# Reshaping a nanobody, side chain by side chain

Our target is a BclA C-terminal domain-containing protein from Thermoactinomycetaceae.

Target sequence: MSPAVSADVFRSNSKRFLPNQTLTFTTVGNRQGVRVNRNRAGEINALITTRPGTYQIDWIVQSISSSPVVVELNINRGAIAYRYAEDKNDIDQLIGLNFVKLRKGSIIRLINRGQRALTVTAQAPGTIRSLLRIHRL

Starting nanobody, numbered sequentially along the chain: QVQLVESGGGLVQAGGSLRLSCAASGITDRIQAMGWYRQAPGKERELVAGIDRKGRPLYYADSVKGRFTISRDNAKNTVYLQMNSLKPEDTAVYYCAALVLLRGLNTYWGQGTQVTVSS

Backbone model:
Amino acid sequence: MSPAVSADVFRSNSKRFLPNQTLTFTTVGNRQGVRVNRNRAGEINALITTRPGTYQIDWIVQSISSSPVVVELNINRGAIAYRYAEDKNDIDQLIGLNFVKLRKGSIIRLINRGQRALTVTAQAPGTIRSLLRIHRL
Amino acid sequence: QVQLVESGGGLVQAGGSLRLSCAASGITDRIQAMGWYRQAPGKERELVAGIDRKGRPLYYADSVKGRFTISRDNAKNTVYLQMNSLKPEDTAVYYCAALVLLRGLNTYWGQGTQVTVSS
Repeated sequence: MSPAVSADVFRSNSKRFLPNQTLTFTTVGNRQGVRVNRNRAGEINALITTRPGTYQIDWIVQSISSSPVVVELNINRGAIAYRYAEDKNDIDQLIGLNFVKLRKGSIIRLINRGQRALTVTAQAPGTIRSLLRIHRL
Repeated sequence: QVQLVESGGGLVQAGGSLRLSCAASGITDRIQAMGWYRQAPGKERELVAGIDRKGRPLYYADSVKGRFTISRDNAKNTVYLQMNSLKPEDTAVYYCAALVLLRGLNTYWGQGTQVTVSS
């Protein structure tokens, strides 16, 4: 029986991300057999695989915007998928659900690819505002 | 807290069609996405198709693109998988799944429904 290989990271506060900026997370939830990368401020900006295989990658971004929101699932500098929202002046939720065959050391990020800043936020204080989970099958 | 009940499986000849249904009950307002997985004997479970709560398709496996269509009836909390041009390699148990956000992100599973495609 193989050990579980999974991680989830989430953001429980609001933050603004400029166009082409990597979305970051504040908190590691579950983590087994996956490395996390942190920026200088200590926030998580990537998940890194330690084993090859097929991974289910799930992510949620809650945002408020007056313009279209575009989030990219990015792996090793290659775009895997895009999600769009055009819901003006209200909180909308973008969800990604992806199956991707990955090598060891694959770097997984979410990137704002919209033309304006994306504010990750939610209505209620302290609730999860964004989440990225990977799970090796 | 979320219960999923699949229906619509069965035996069909190659080239035929089936429509799977998955009815969700419980705390359905916390469901973020739903989807269909399948598992053939001796193989890993694979995601076939996914849909968000606004009815926007999120994913189709390459092997089913153009043949399968996922859809959603929000009034009934029901997701459908229309499977056309079925092939023997589509034979599997098909599972409905719901991605639910509570304290974290959790996946709930139905009991599965058998689809058998004869040549």

Nothing here is measured: every structure and outcome is a computational prediction.

## 1. L58W and Y59W

We begin in the binder's CDR2, where Leu58 rests on target Ile95 and Tyr59 on target Phe99. Both become tryptophan. The pair is predicted to be deleterious, so the starting design remains the running best. The variant cannot be placed reliably on the target; two large rings may be more than this surface accommodates.

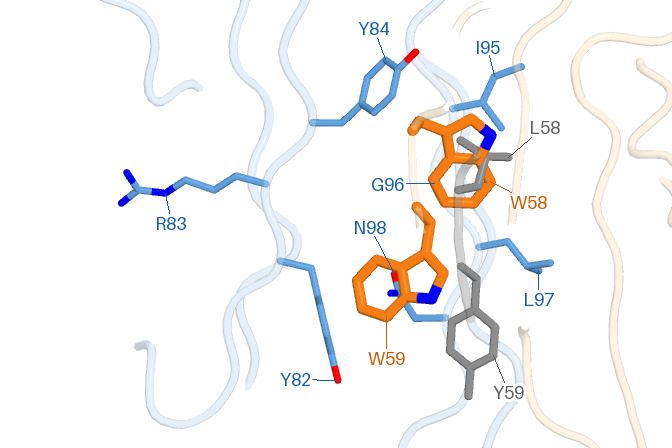
L58W and Y59W near target Ile95, Leu97 and Asn98, with old side chains gray, new ones orange and target residues blue. These views use one predicted model apiece and draw its polar contacts as dashes; the text counts only contacts that most of the models share.

## 2. K54H

Binder Lys54 forms a salt bridge with target Asp92. Can histidine stand in? The change is predicted to be deleterious, and no dependable pose emerges. Histidine is shorter and mostly uncharged, so it probably pairs poorly with the aspartate.

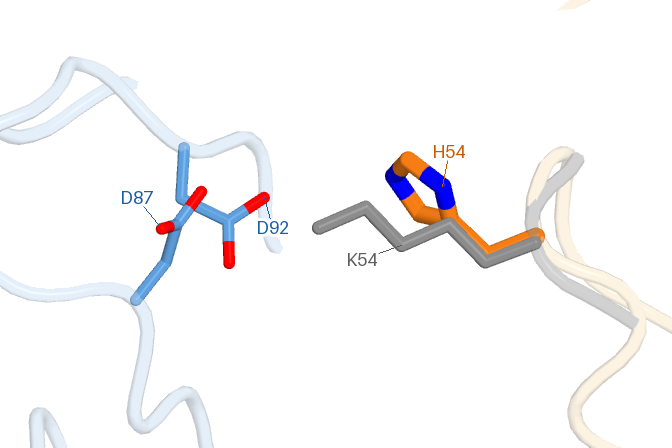
K54H, overlaid on the earlier pose, near target Asp87 and Asp92.

## 3. T107I

Over in CDR3, Thr107, which hydrogen-bonds to target Arg133, becomes isoleucine. We get a deleterious prediction with an uncertain placement. Isoleucine keeps the branching but lacks the hydroxyl, which suggests that the hydrogen bond matters.

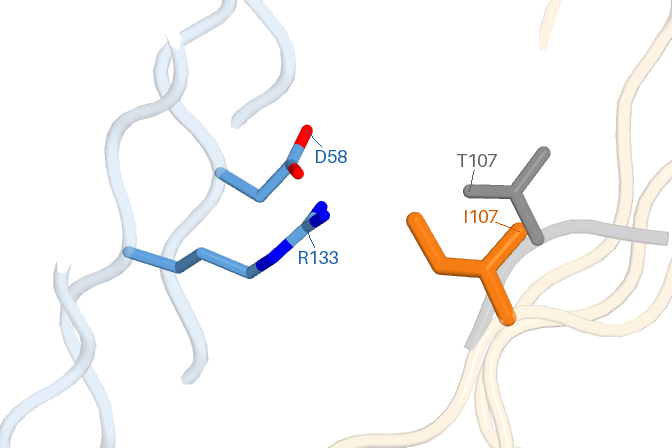
T107I beside target Asp58 and Arg133.

## 4. R53L and L58W

In CDR2, Arg53 grazes target Gln93 and becomes leucine, while Leu58, against target Ile95, becomes tryptophan. Together they are predicted to be deleterious. With no trustworthy contacts to read, we can only suspect the tryptophan, which this trial shares with the first.

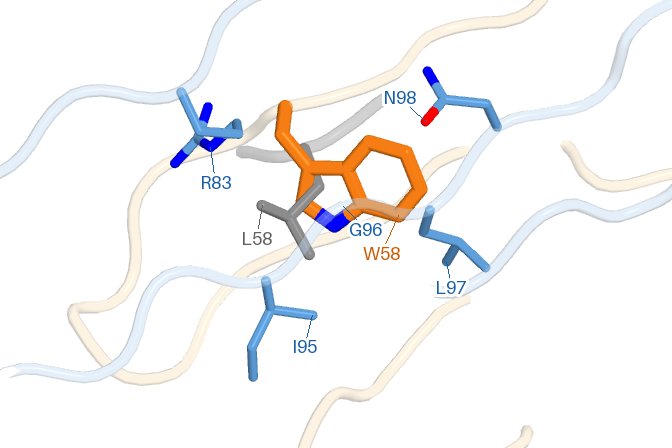
L58W, overlaid on the earlier pose, near target Ile95 and Leu97.

## 5. L58Q and L105K

Now two binder leucines turn polar. Leu58 touches target Ile95; Leu105, in CDR3, lies against target Asp58, Ile60, Leu131 and Arg133, with a backbone hydrogen bond to that arginine. The predicted effect is strongly deleterious, and the pose is unresolved. Both changes sacrifice hydrophobic surface, and lysine may also repel Arg133.

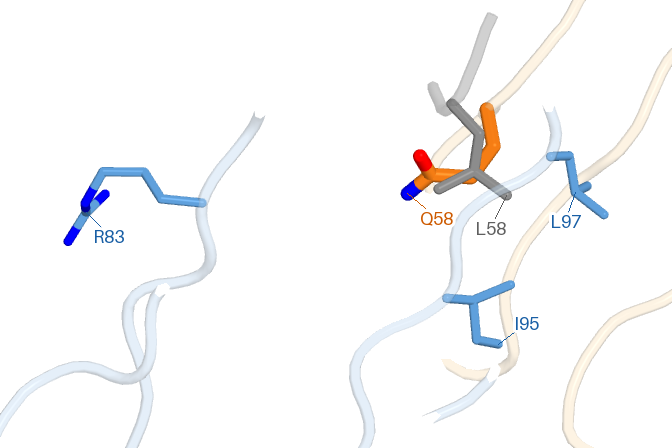
L58Q near target Arg83, Ile95 and Leu97.

## 6. L99R and L105Q

Within CDR3, Leu99, resting on target Asp58, becomes arginine, and Leu105, on the patch around target Leu131, becomes glutamine. This combination is predicted to be deleterious. Arginine could pair with the aspartate, but we have no reliable structure showing it. Losing two nonpolar side chains may outweigh any attraction.

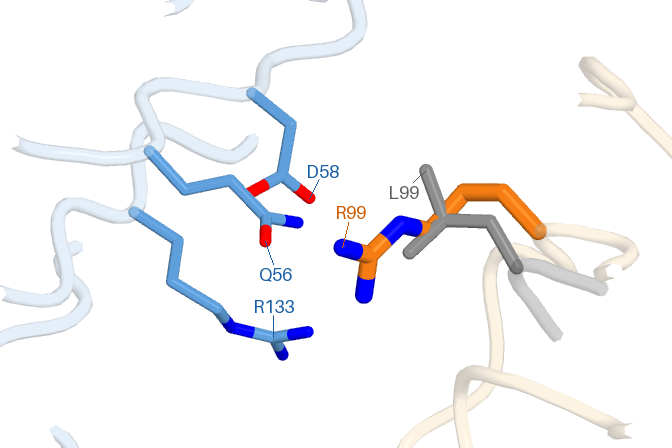
L99R near target Gln56, Asp58 and Arg133.

## 7. L99I and R103G

Here binder Leu99, on target Asp58, becomes its isomer isoleucine, and CDR3's Arg103, which brushes target Ile128, becomes glycine. The prediction is deleterious, without a settled pose. Either the altered branching or a looser loop could be responsible.

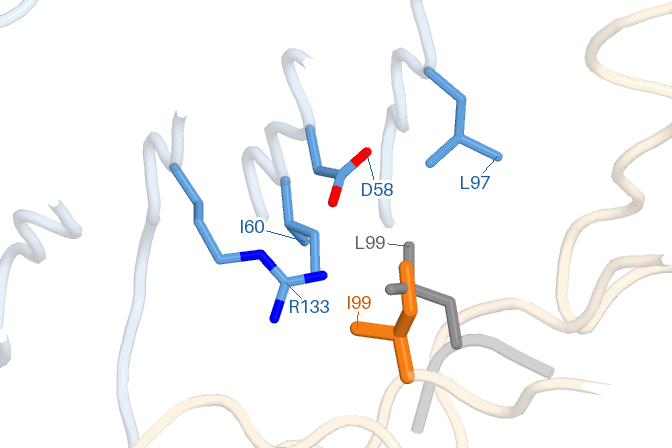
L99I among target Asp58, Ile60, Leu97 and Arg133.

## 8. Q32N

Let's turn to CDR1. Gln32 leans on target Ile60 and Ile95 and hydrogen-bonds to target Gln93. What happens if it is one methylene shorter? The change is predicted to be strongly beneficial, giving us a new running best.

Asn32 keeps the hydrogen bond and now nestles against Gln93 itself. Elsewhere, binder Tyr37 gains contact with target Gln56, and binder Leu105 leaves target Ile60. The shorter amide plausibly lets the nanobody seat better while keeping its polar partner.

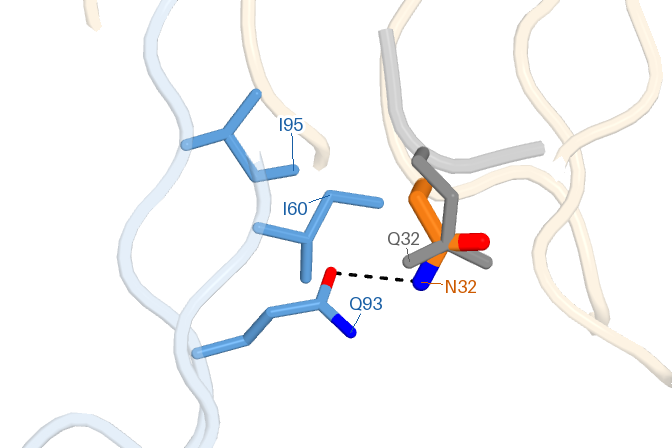
Q32N with target Ile60, Gln93 and Ile95.

## 9. L102G

With Asn32 in place, CDR3's Leu102, which only skims target Ile128, becomes glycine. This is predicted to be beneficial, and we carry it forward. Gly102 still makes just a glancing contact, so the contacts don't explain the gain. Perhaps glycine lets the loop relax.

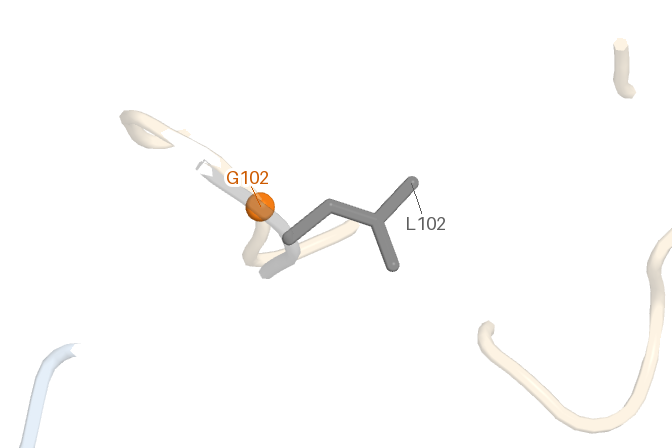
L102G, with no target residue close enough to draw.

## 10. N32Q and K54R

Binder Asn32, now touching target Ile60 as well as bonding to Gln93, returns to glutamine. Binder Lys54, paired with target Asp92, becomes arginine. The result is a strongly deleterious prediction.

Both new residues keep their polar partners, yet binder Arg56 loses its hydrogen bond to the Gln93 backbone, and binder Tyr59 and Leu101 leave target Leu97 and Ile60, respectively. Trial 8 makes glutamine the likelier culprit, though we cannot clear the arginine.

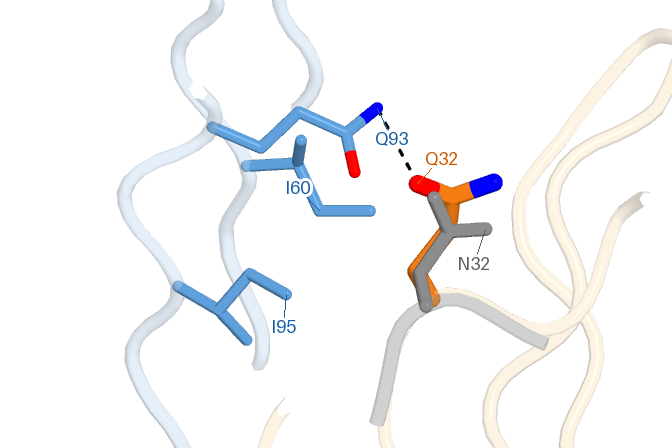
N32Q with target Ile60, Gln93 and Ile95.

## 11. R53S and P57I

In CDR2, Arg53, by now hydrogen-bonded to target Gln93, becomes serine; Pro57, which has no consistent target contact, becomes isoleucine. The pair is predicted to be beneficial, and both join the running best. Neither new residue steadily touches the target. The effect may work through loop shape, and we cannot credit either change alone.

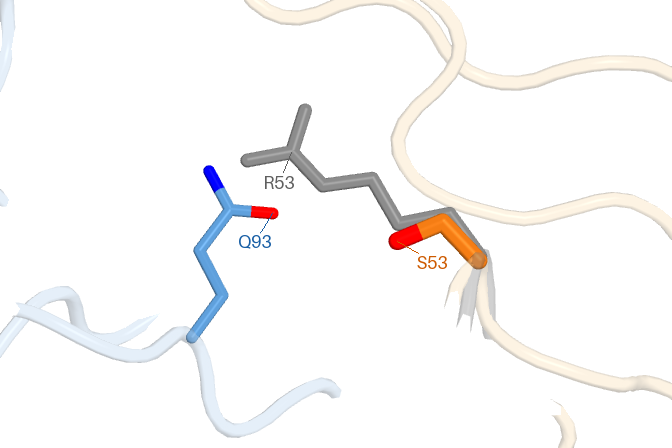
R53S beside target Gln93.

## 12. N106Y

CDR3's Asn106 has no lasting partner on the target. Replacing it with tyrosine is predicted to be neutral, so we keep asparagine. The ring merely brushes target Arg133, probably too lightly to matter.

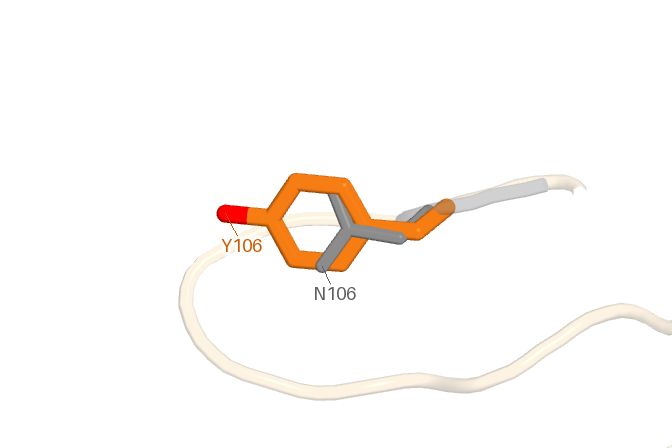
N106Y, with no target residue near enough to show.

## 13. N32V

Suppose binder Asn32, bonded to target Gln93, becomes valine. That is predicted to be deleterious. Val32 sits against target Ile60 and Ile95, but its side chain cannot hydrogen-bond. CDR3 contacts also rearrange, with Gly102 gaining a backbone hydrogen bond to target Ile128 and Leu101 trading target Leu131 for Gln62. Taking glutamine and valine together, position 32 seems to need something both short and polar.

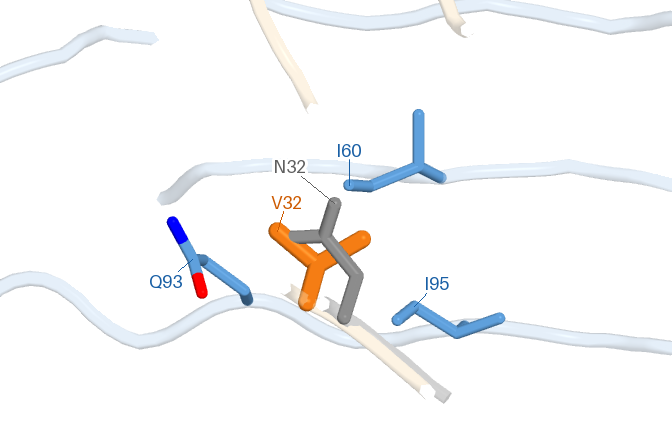
N32V with target Ile60, Gln93 and Ile95.

## 14. D52W

CDR2's Asp52, lightly touching target Gln93 and Ile95, becomes tryptophan. The predicted outcome is strongly deleterious. Trp52 spreads over target Glu86, Gln93, Leu94 and Ile95, even hydrogen-bonding to Gln93. But the nanobody shifts: its Ala33 leaves Ile95, its Glu46 leaves target Phe99, and its Arg56 loses a salt bridge to target Asp92. The ring apparently buys local contacts by displacing the wider interface.

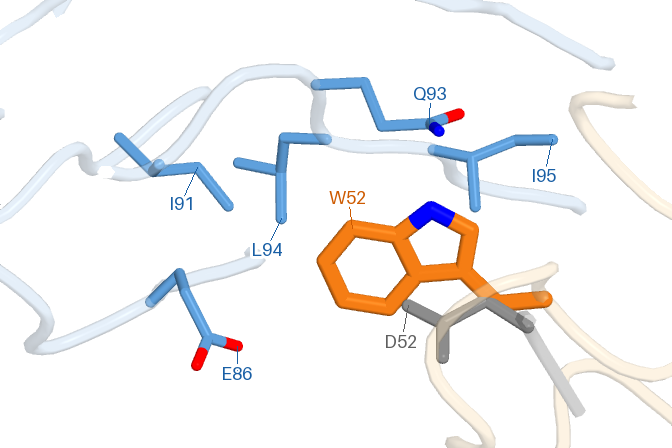
D52W among target Glu86, Gln93, Leu94 and Ile95.

## 15. R56Y and Y59H

CDR2's Arg56 holds both target Asp92 and the target Gln93 backbone, while Tyr59 now rests on target Asn98. They become tyrosine and histidine. These changes are predicted to be deleterious. Tyr56 finds no steady partner, and His59 only grazes target Leu97. Either loss could explain the result.

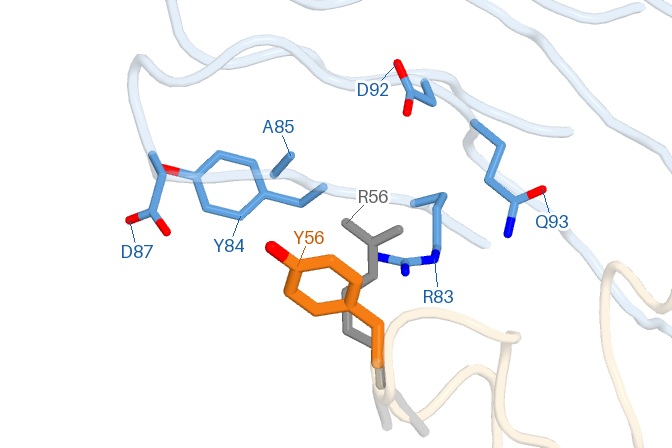
R56Y near target Tyr84, Asp92 and Gln93.

## 16. K54N

We return to binder Lys54 and its salt bridge with target Asp92, this time substituting asparagine. The prediction is deleterious. Asn54 still hydrogen-bonds to Asp92 but carries no charge. Alongside the histidine trial, this suggests that lysine's charge and reach both suit the site.

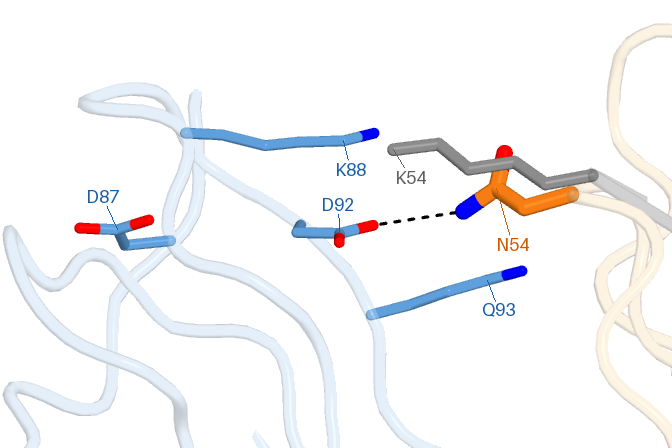
K54N near target Asp87, Lys88 and Asp92.

## 17. R56N and L99R

Binder Arg56, engaged with target Asp92 and Gln93, becomes asparagine; binder Leu99, now just skimming target Leu97, becomes arginine. Together they are predicted to be strongly deleterious. Arg99 does form a salt bridge with target Asp58, but Asn56 has no stable contact and the pose moves. A new ion pair seemingly cannot make up for what is disturbed.

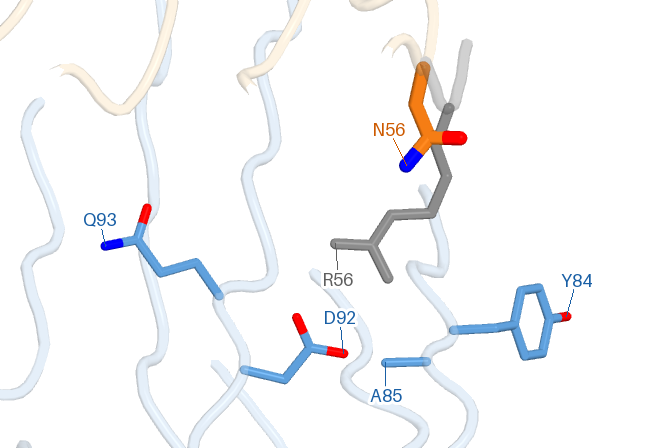
R56N near target Tyr84, Ala85, Asp92 and Gln93.

## 18. Y59G

Binder Tyr59, lying on target Asn98, becomes glycine. Removing the side chain is predicted to be strongly deleterious. Gly59 scarcely reaches target Leu97, and over in CDR3, Leu105 and Thr107 lose their hydrogen bonds to target Arg133. The tyrosine may therefore help orient the whole nanobody.

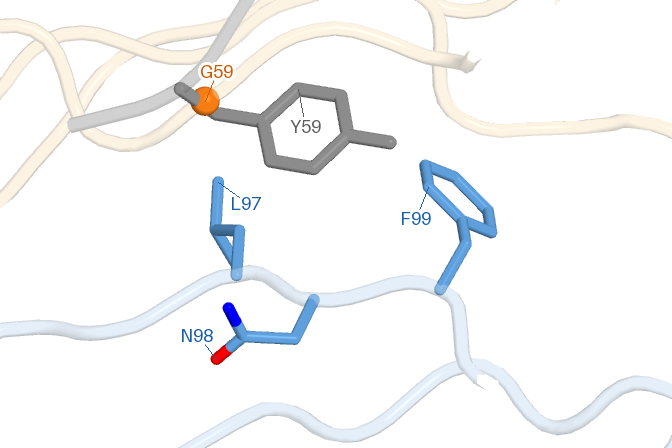
Y59G beside target Leu97, Asn98 and Phe99.

## What this target wants

The overall best comes from trial 11 and carries Q32N, R53S, P57I and L102G, a set predicted to be strongly beneficial relative to the start.

Final sequence: QVQLVESGGGLVQAGGSLRLSCAASGITDRINAMGWYRQAPGKERELVAGIDSKGRILYYADSVKGRFTISRDNAKNTVYLQMNSLKPEDTAVYYCAALVLGRGLNTYWGQGTQVTVSS

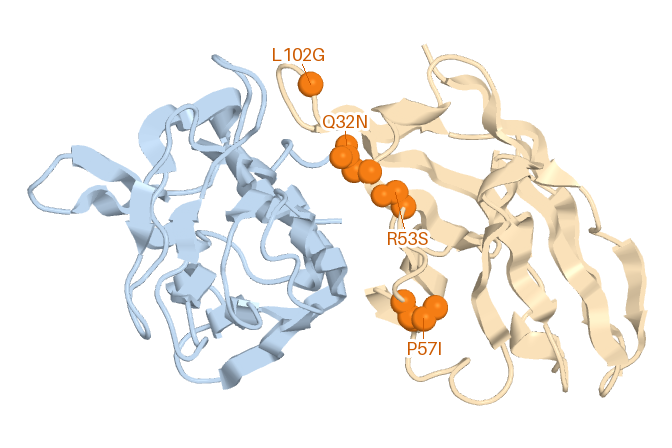
The final complex, with the target pale blue, the binder pale orange and the changed side chains as orange spheres.

So what do the predictions favor? First, specific polar partners on the binder: a short amide at 32 for target Gln93, positive Lys54 and Arg56 for target Asp92, and a hydroxyl at 107 for target Arg133.

Second, they favor covering the target's exposed strands with leucines and an aromatic ring. Binder Leu58 lies on target Ile95 and Leu97, binder Leu105 on target Leu131 and Arg133, and binder Tyr59 on target Asn98, although those leucines are only changed in paired trials. Untested but also in contact are binder Leu47, on target Leu97 and Phe99, and binder Leu101, on target Ile60, Ile128 and Leu131. At the margins, the binder does better with glycine at 102 and with Ser53 and Ile57 together.

Finally, the predictions argue against tryptophan at binder position 52, stripping the ring from 59, or removing the charges facing Asp92. Added contacts do not help here when they come at the expense of the established interface.